# Editing a helical minibinder against an SRPBCC domain-containing protein

A site that mixes exposed hydrophobic side chains with acidic loops poses a chemical problem: a binder must cover the nonpolar surface without stripping water from charged groups and leaving them unpaired. The target, an SRPBCC domain-containing protein from Pseudomonadota (possibly a single domain of it), presented such a site. All structures and binding effects described here were computed, not measured in a laboratory.

Target sequence: MNAPAKAGIRPELTIKRIFDAPRTLVYACWTDEDHTKHWFFPKDFTVPFAESDIRPGGRYRSCLRAPDGTDHWVGGVYRELVPPEKIVFTHAWQDEAGNAEHETLVTITLKDLGGDRTELTFHQAYFLSEASREGHAGGWNETFDELQGYLAGKVAGR

Starting minibinder: MPEENMTPEQRYLKRLRDSVRRSMRRTRRAAAEAPGDPEVQRRAAAALAFLEMLYEHFNSLLRQ

Here is the predicted structure of the unmutated complex.
């Protein structure tokens, strides 16, 4: 008699970053499409479509167009918004019709460090595999480097 | 896997994965056509890292 396969422990990802920007601006970078479009998506991709309904239960969806012209869809549902300190949303890769076969859960927590500095804690749970977690970790770290540059420009333009 | 034995969900996931694979091939080709341009090489490598993550995501779903 074979024991059932061990219950899968879904990998998780945590990233912490300190940004030299006020917490309200960092929060807006996640919740205002006019900011999000400048840093959130992979470098050298374009975003021909992005739509969000920034409220609990609201849906968001974006089209990421690769340099070769191929479209990749991502979206989810906002679960919780506590301005300016917490954002919770689901995250899934979708087909063109908006269907997804797997979701993860993203939690953003922002701590005001004083002096117009903010600590961001990024947590993403329920990855399918360690390989998926590692790939997303690489992607999010590059994305947060872009956010750092974007925020530096915004702060300098005060 | 023969298509007649795939569920509708598996066929859909395969289409998505294969679309990512095609995107990766085109990205590699574009980089190969500009071998002496370090910026093109850097941008292609960044795009490929993202596309490889997506490929593994869909491929993992197909293996469940």
């Amino acid at each position: 008699m074979n024991a059932p396969a061990k219950a899968g422990i879904r990998p998780e990802l945590t990233i912490k970053r300190i940004f030299d920007a006020p917490r309200t601006l960092v929060y807006a970078c996640w919740t205002d499409e006019d900011h999000t479009k400048h840093w959130f998506f992979p470098k050298d991709f374009t975003v021909p479509f992005a739509e969000s309904d920034i409220r609990p239960g609201g849906r968001y969806r974006s089209c990421l167009r690769a340099p070769d012209g191929t479209d990749h869809w991502v979206g989810g549902v906002y679960r919780e918004l506590v301005p300016p300190e917490k954002i919770v949303f689901t995250h899934a890769w979708q087909d063109e019709a908006g269907n997804a076969e797997h979701e993860t859960l993203v939690t953003i927590t922002l701590k005001d460090l004083g002096g117009d500095r903010t600590e961001l804690t990024f947590h993403q749970a329920y990855f399918l595999s360690e390989a998926s977690r590692e790939g997303h970790a690489g992607g999010w770290n590059e994305t947060f480097d872009e956010l750092q540059g974007y925020l530096a420009g915004k702060v300098a333009g005060r | 896997m023969p298509e007649e034995n795939m569920t509708p969900e598996q066929r859909y996931l395969k289409r998505l994965r294969d679309s990512v694979r095609r995107s990766m091939r085109r990205t590699r080709r574009a980089a190969a056509e500009a071998p002496g341009d370090p910026e093109v090489q850097r941008r292609a490598a960044a795009a490929l890292a993202f596309l490889e993550m997506l490929y593994e995501h869909f491929n993992s779903l197909l293996r469940q």

The binder met the target with two helices. Each variant was made from, and compared with, the best design up to that point, called the parent sequence. Edits always refer to the binder.

## 1. R43N and L61K

Predicted binding was weaker with R43N and L61K, and the parent sequence was kept. In helix 2, binder Arg43 had lain against target Asp44, and binder Leu61 against target Glu101 and Leu128. The variant could not be placed reliably, so its contacts were unknown. Lysine may have suited the target leucine poorly, but the edits were not separated.

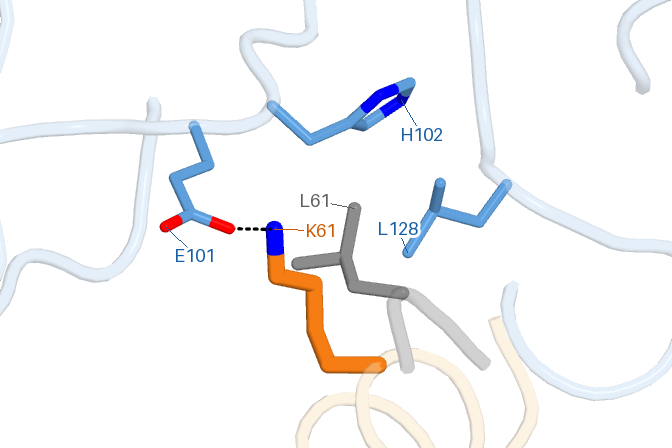
L61K beside target Glu101, His102 and Leu128, with the old side chain in gray, the new one in orange and target residues in blue. Throughout, dashed lines are the polar contacts of just the one model drawn; the description keeps to bonds found in a majority of the models.

## 2. R43N and F50I

Pairing R43N with F50I left the ranking about the same, and neither edit was retained. Binder Asn43 only grazed target Lys43 and Asp44. In helix 2, binder Phe50 had reached target Pro42, Phe45, Leu64 and Trp93, whereas the smaller isoleucine missed Leu64 and Trp93. The binder shifted and lost packing early in helix 1. New contacts, including a hydrogen bond from its Ser19 to target Thr70, may have compensated.

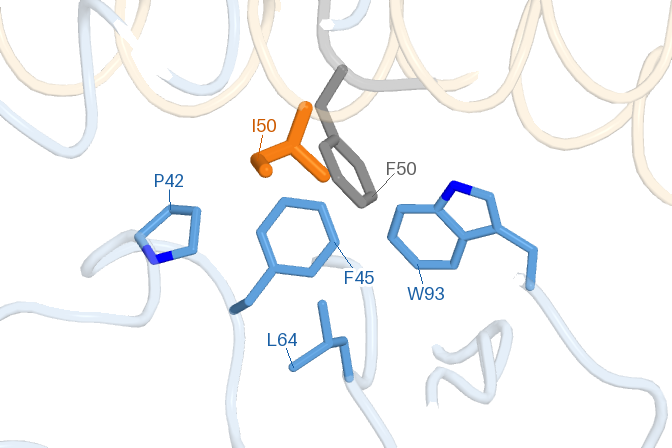
F50I with target Pro42, Phe45, Leu64 and Trp93.

## 3. L13P, R22K and L51R

The variant carrying L13P, R22K and L51R ranked lower and was set aside. Binder Leu13 had touched target Glu101, binder Leu51 had rested on target Phe45 and His72, and binder Arg22 had lacked a consistent partner. No dependable model of the new complex emerged. Proline could have disturbed helix 1, or arginine could have been costly to bury beside the target's rings.

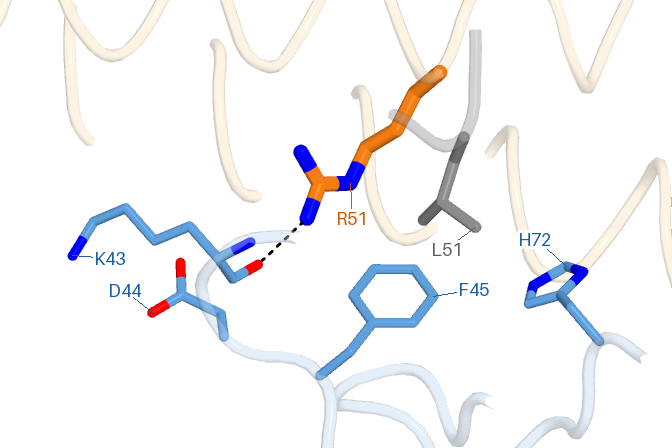
L51R with target Lys43, Asp44, Phe45 and His72.

## 4. R22K, R26M and E56Q

Together, R22K, R26M and E56Q were computed to be unfavorable and were dropped. In helix 1, binder Arg26 had formed a salt bridge with target Asp68 and a hydrogen bond to target Thr70, while binder Glu56 had touched target Ala131. Methionine cannot supply that ion pair, a plausible cost, although the variant's placement was too uncertain to confirm it.

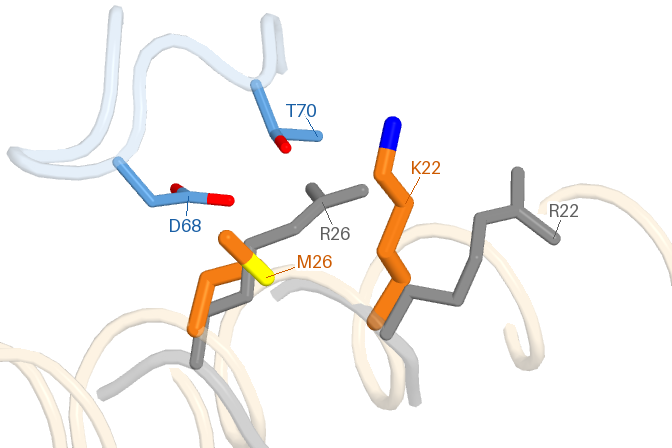
R26M and R22K with target Asp68 and Thr70.

## 5. A47L, L51F and E56D

A47L, L51F and E56D, all in helix 2, gave a predicted loss, leaving the parent sequence unchanged. Binder Ala47 had sat against target Pro67, one turn from where binder Leu51 met target Phe45 and His72. Enlarging both may have crowded this patch, and shortening binder Glu56 may have withdrawn it from target Ala131. No trustworthy bound structure was available to check either idea.

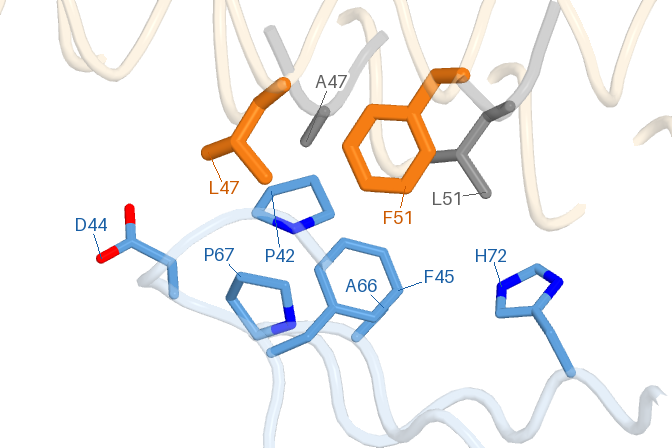
A47L and L51F with target Phe45, Ala66, Pro67 and His72.

## 6. V20Y and M53L

With V20Y and M53L, predicted binding was much weaker, and both were discarded. Binder Val20 had only brushed target His72, whereas binder Met53 had nestled against target Trp93, Gly135 and His136. The variant's binding mode was unresolved. Tyrosine may have been too bulky, or branched leucine may have fitted less readily than flexible methionine.

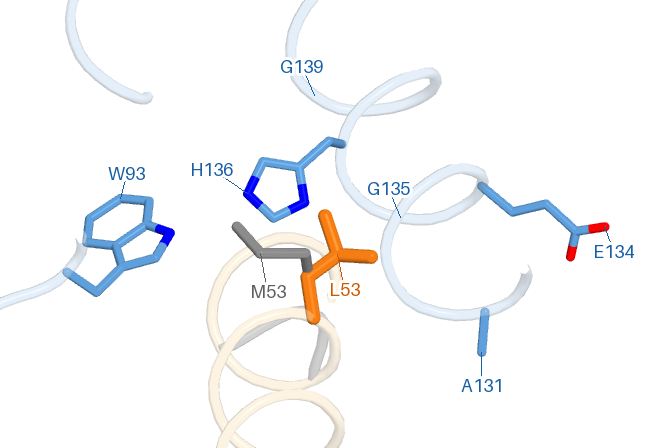
M53L, overlaid on the earlier design's pose, with target Trp93, Gly135, His136 and Gly139.

## 7. Y12R and A47S

Y12R and A47S produced a large predicted gain, and this variant became the parent sequence. In helix 1, binder Tyr12 had simply leaned on target Asp95, but arginine formed salt bridges with both Asp95 and Glu101 of that loop. Binder Ser47 only skimmed target Phe45 and Pro67. Charge pairing was therefore the likelier source of the gain, although Y12R was not tested alone.

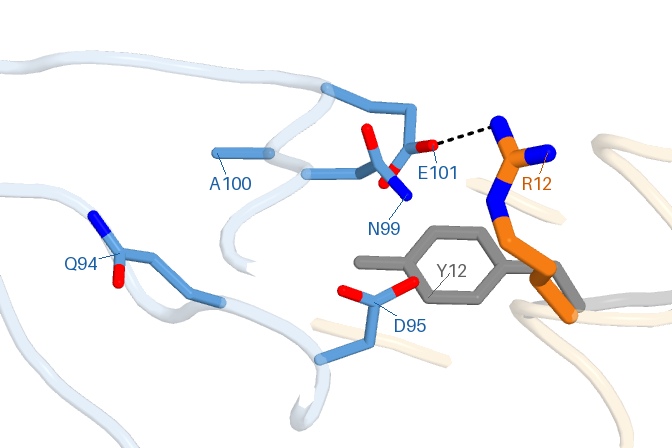
Y12R with target Gln94, Asp95, Asn99 and Glu101.

## 8. R26V and L61F

The combination of R26V and L61F ranked lower and was not carried forward. Binder Val26 still touched target Asp68 but could not replace arginine's salt bridge. Binder Phe61 met target Glu101 and Leu128, as leucine had. Elsewhere, binder Arg42 gained a salt bridge to target Glu146, while binder Leu51 parted from target His72. As in variant 4, the missing charge at position 26 was a plausible cause.

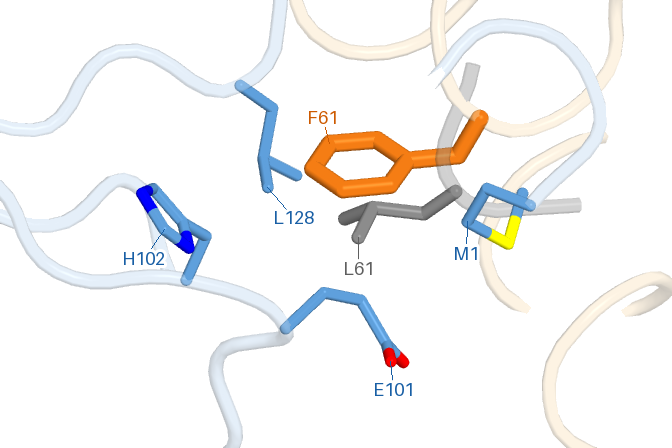
L61F with target Glu101, His102 and Leu128.

## 9. R12I, L16F and H57L

The variant with R12I, L16F and H57L was expected to be a much weaker binder, so the parent sequence stood. Binder Arg12 had paired with target Asp95 and Glu101, binder Leu16 had touched the same aspartate, and binder His57 had contacted target Trp93 and Leu128. The new complex could not be modelled with confidence, but isoleucine necessarily gave up the salt bridges, which probably contributed.

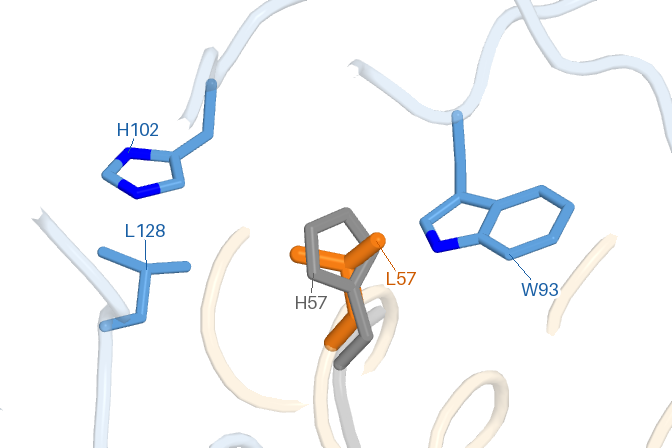
H57L with target Trp93, His102 and Leu128.

## 10. L54P and H57D

Predicted binding was stronger with L54P and H57D, and both entered the parent sequence. Binder Asp57 stayed against target Trp93, no longer reached target Leu128, and added hydrogen bonds to target Trp93 and Ser132. Binder Pro54 kept leucine's contact with the tryptophan but left target His72, which now met binder Val20 and Ser23. Proline usually strains a helix, so the new hydrogen bonds or the repacking may have outweighed that cost.

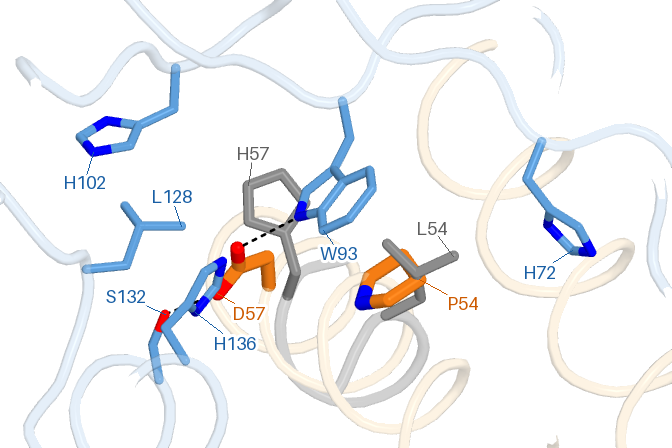
H57D and L54P with target His72, Trp93, Leu128 and Ser132.

## 11. L13W and F58Y

L13W and F58Y were computed to be roughly neutral and were not adopted. Binder Trp13 lay against target Glu101 as leucine had, and binder Tyr58 preserved phenylalanine's contact with target Trp93. The larger side chains found no new partners, suggesting that these positions had room for them but little to gain.

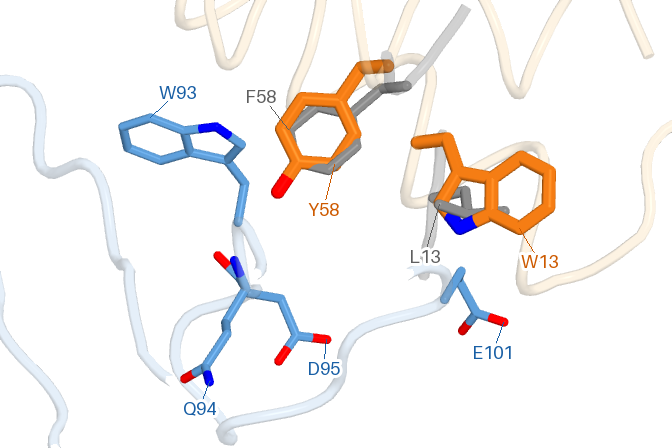
F58Y and L13W with target Trp93, Gln94, Asp95 and Glu101.

## 12. M53Q and S60A

After M53Q and S60A, predicted binding was essentially unchanged, and the parent sequence was retained. Like methionine, binder Gln53 fitted against target Trp93, His136 and Gly139. Binder Ala60 kept serine's contact with target Leu128, although binder Ser23 lost its hydrogen bond to target His72. Glutamine resembles methionine in length and flexibility, so shape may have mattered more than hydrophobicity here.

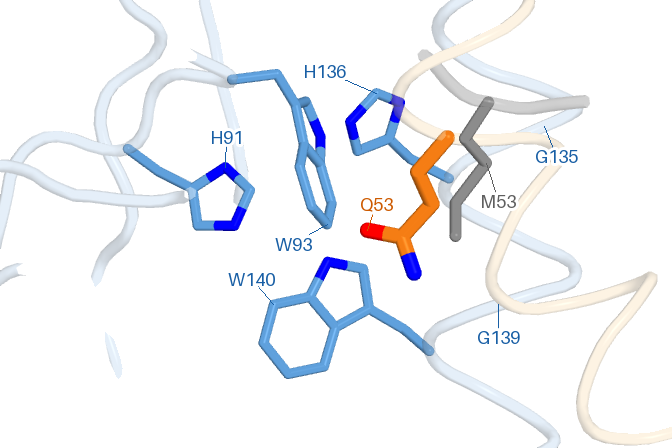
M53Q with target Trp93, His136, Gly139 and Trp140.

## 13. R12A and F58I

R12A with F58I ranked far lower and was set aside. Binder Ala12 lost the salt bridges to target Asp95 and Glu101, and binder Ile58 lost the packing that phenylalanine had made with target Trp93. Neither new residue engaged the target consistently. Each helix thus appeared to have lost an anchor, though their shares of the loss were unknown.

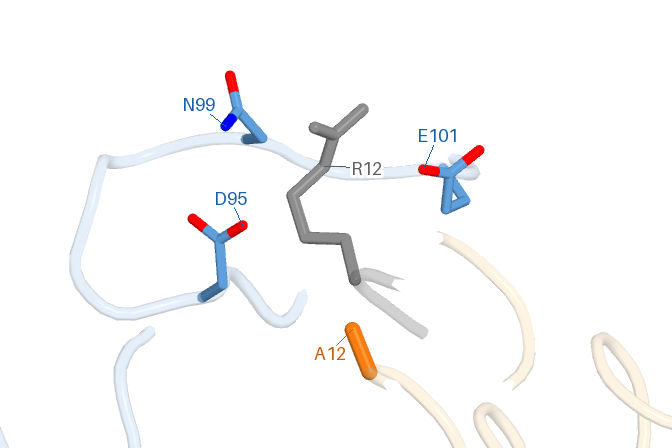
R12A with target Asp95, Asn99 and Glu101.

## 14. L16F, M53R and L61Y

L16F, M53R and L61Y brought a large predicted loss and were discarded. Each kept its old partners and reached further: binder Phe16 to target Glu96, binder Arg53 to target Trp140, and binder Tyr61 to a hydrogen bond with the backbone of target His102. Some helix 1 contacts disappeared, but the contacts alone did not explain so large a loss. Burying arginine's charge among the target's rings without an acidic partner was one possible cost.

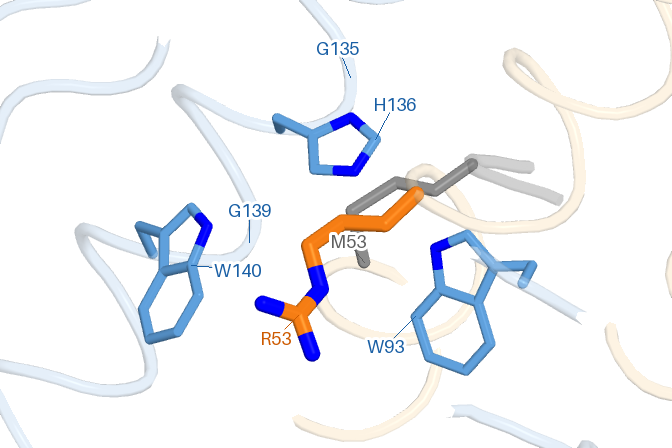
M53R with target Trp93, His136, Gly139 and Trp140.

## 15. D57L and S60M

Introducing D57L and S60M weakened predicted binding, and neither was kept. Binder Leu57 touched target Trp93 and His102 but could not make aspartate's hydrogen bonds to target Trp93 and Ser132. Binder Met60 remained on target Leu128 and extended to target Ser129. The added nonpolar contact apparently did not repay the lost polar interactions.

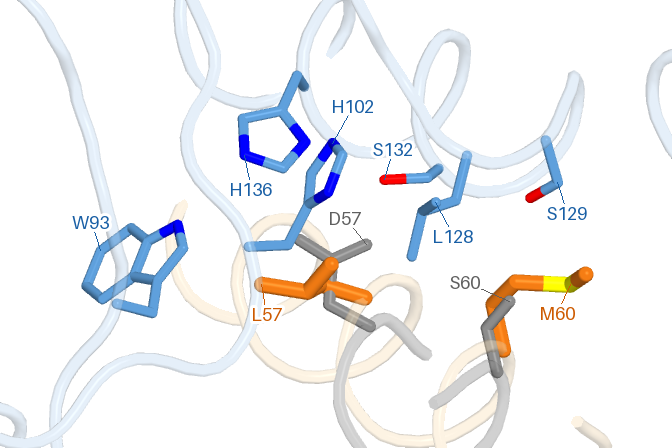
D57L and S60M with target Trp93, His102, Leu128, Ser129 and Ser132.

## 16. A30R, L51H and E52R

A30R, L51H and E52R were together computed to be favorable, giving a new parent sequence. Binder His51 preserved leucine's packing against target Phe45 and His72 and added a hydrogen bond to the latter. Binder positions 30 and 52 had lacked stable contacts; now Arg30 grazed target Pro67 and Arg52 rested on target Gly135. Binder Ser23 gave up its hydrogen bond to target His72. Neither new arginine formed a salt bridge, but a more positive binder may have suited the acidic site.

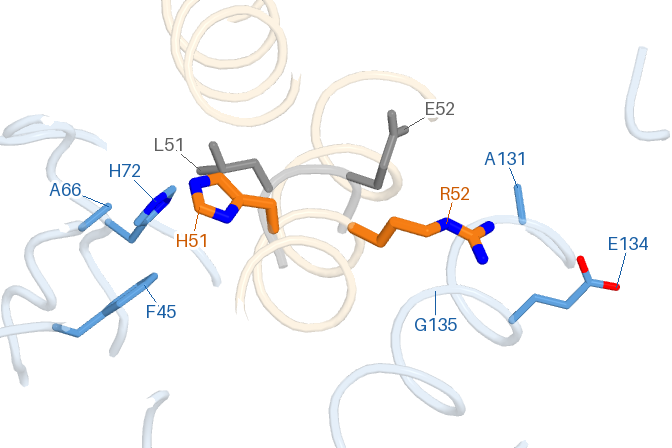
L51H and E52R with target Phe45, His72, Glu134 and Gly135.

## 17. R52F and P54L

The variant bearing R52F and P54L ranked lower and was not pursued. Binder Phe52 lost arginine's charge and its contact with target Gly135. Binder Leu54 again reached target His72 as well as Trp93, but binder Val20 left that histidine and binder Phe50 left target Leu64. Leucine may have displaced neighboring contacts, although the edit at position 52 could equally have been responsible.

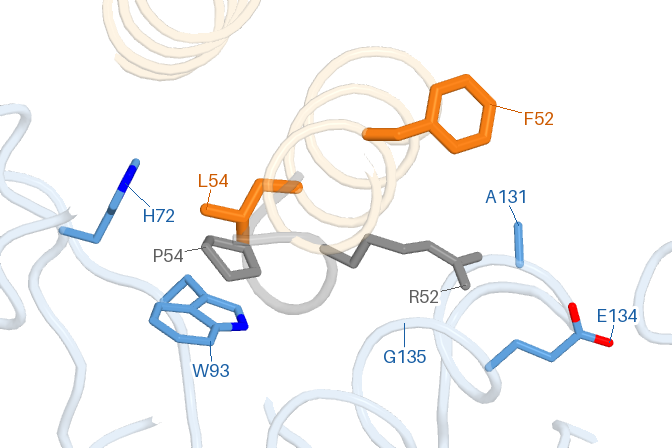
P54L and R52F with target His72, Trp93, Glu134 and Gly135.

## 18. L16M, R26M and A49G

With L16M, R26M and A49G, the design was expected to be a weaker binder, and the parent sequence remained. Binder Met16 kept leucine's contact with target Asp95. Binder Met26 touched target Asp68 without the former salt bridge, and binder Gly49 scarcely reached target Glu142, where alanine had rested. The lost ion pair and glycine's low helix propensity were both plausible causes.

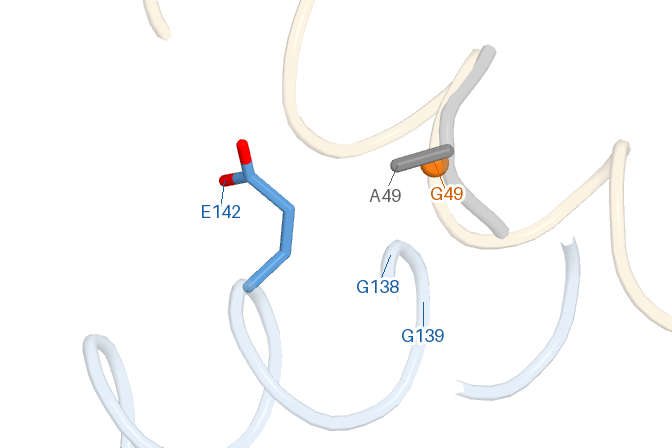
A49G with target Gly138, Gly139 and Glu142.

## 19. L16Y and F58Q

L16Y and F58Q were computed to be strongly unfavorable and were dropped. Binder Leu16 had lain against target Asp95, and binder Phe58 against target Trp93. No reliable arrangement was found for the variant. The result was consistent with a need for an aromatic ring at position 58, a poor fit for one at position 16, or both.

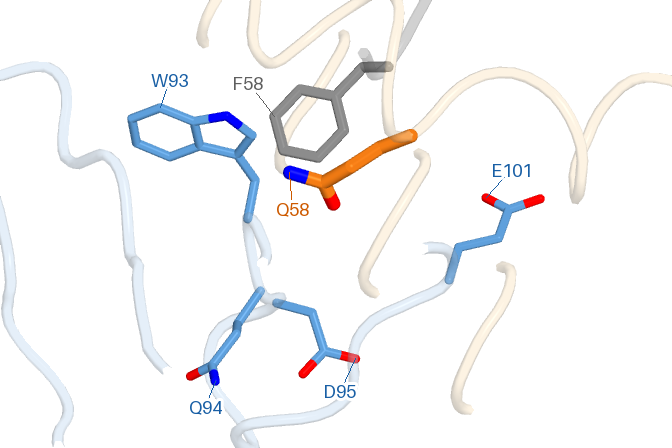
F58Q with target Trp93, Gln94, Asp95 and Glu101.

## The final design and the target's preferences

The best design overall was variant 16, carrying Y12R, A30R, A47S, L51H, E52R, L54P and H57D. It ranked far higher than the starting design, and its interface was predicted with confidence.

Final sequence: MPEENMTPEQRRLKRLRDSVRRSMRRTRRRAAEAPGDPEVQRRAAASLAFHRMPYEDFNSLLRQ

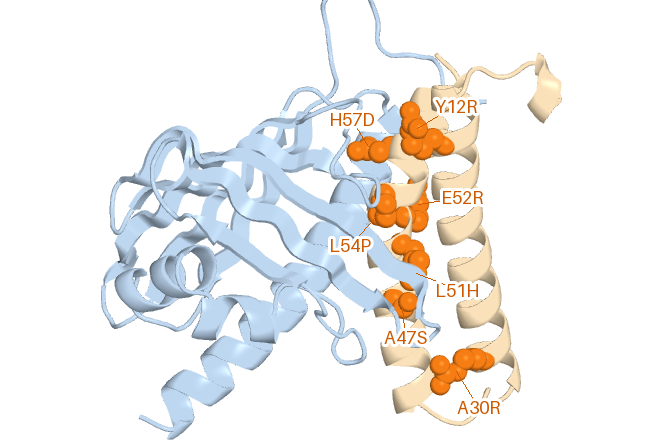
The whole final complex, with the target in pale blue, the binder in pale orange and side chains that differ from the start as orange spheres.

Along binder helix 1, the predictions favored positive charges facing the target's acidic loops: Arg12 near target Asp95 and Glu101, and Arg26 at target Asp68. Every variant that removed either arginine ranked lower. Because edits always came in groups, these and the following preferences remained inferences.

Along binder helix 2, they favored close packing around target Trp93, with an aromatic ring at position 58, a flexible, uncharged methionine or glutamine at 53, and compact proline at 54. Binder Phe50 covered the patch around target Phe45, although isoleucine was tolerated in a shifted pose. Polar side chains were favored where they found partners, as binder Asp57 did with target Ser132 and binder His51 with target His72. Added arginines at binder positions 30 and 52 also accompanied a predicted gain.

The predictions disfavored variants with aromatic residues at binder position 16, glycine at 49, arginine or phenylalanine at 51, leucine or arginine at 53, leucine at 57, or any of the tested replacements for Leu61. Overall, they favored matched charges, hydrogen bonds and fitting shapes over added bulk.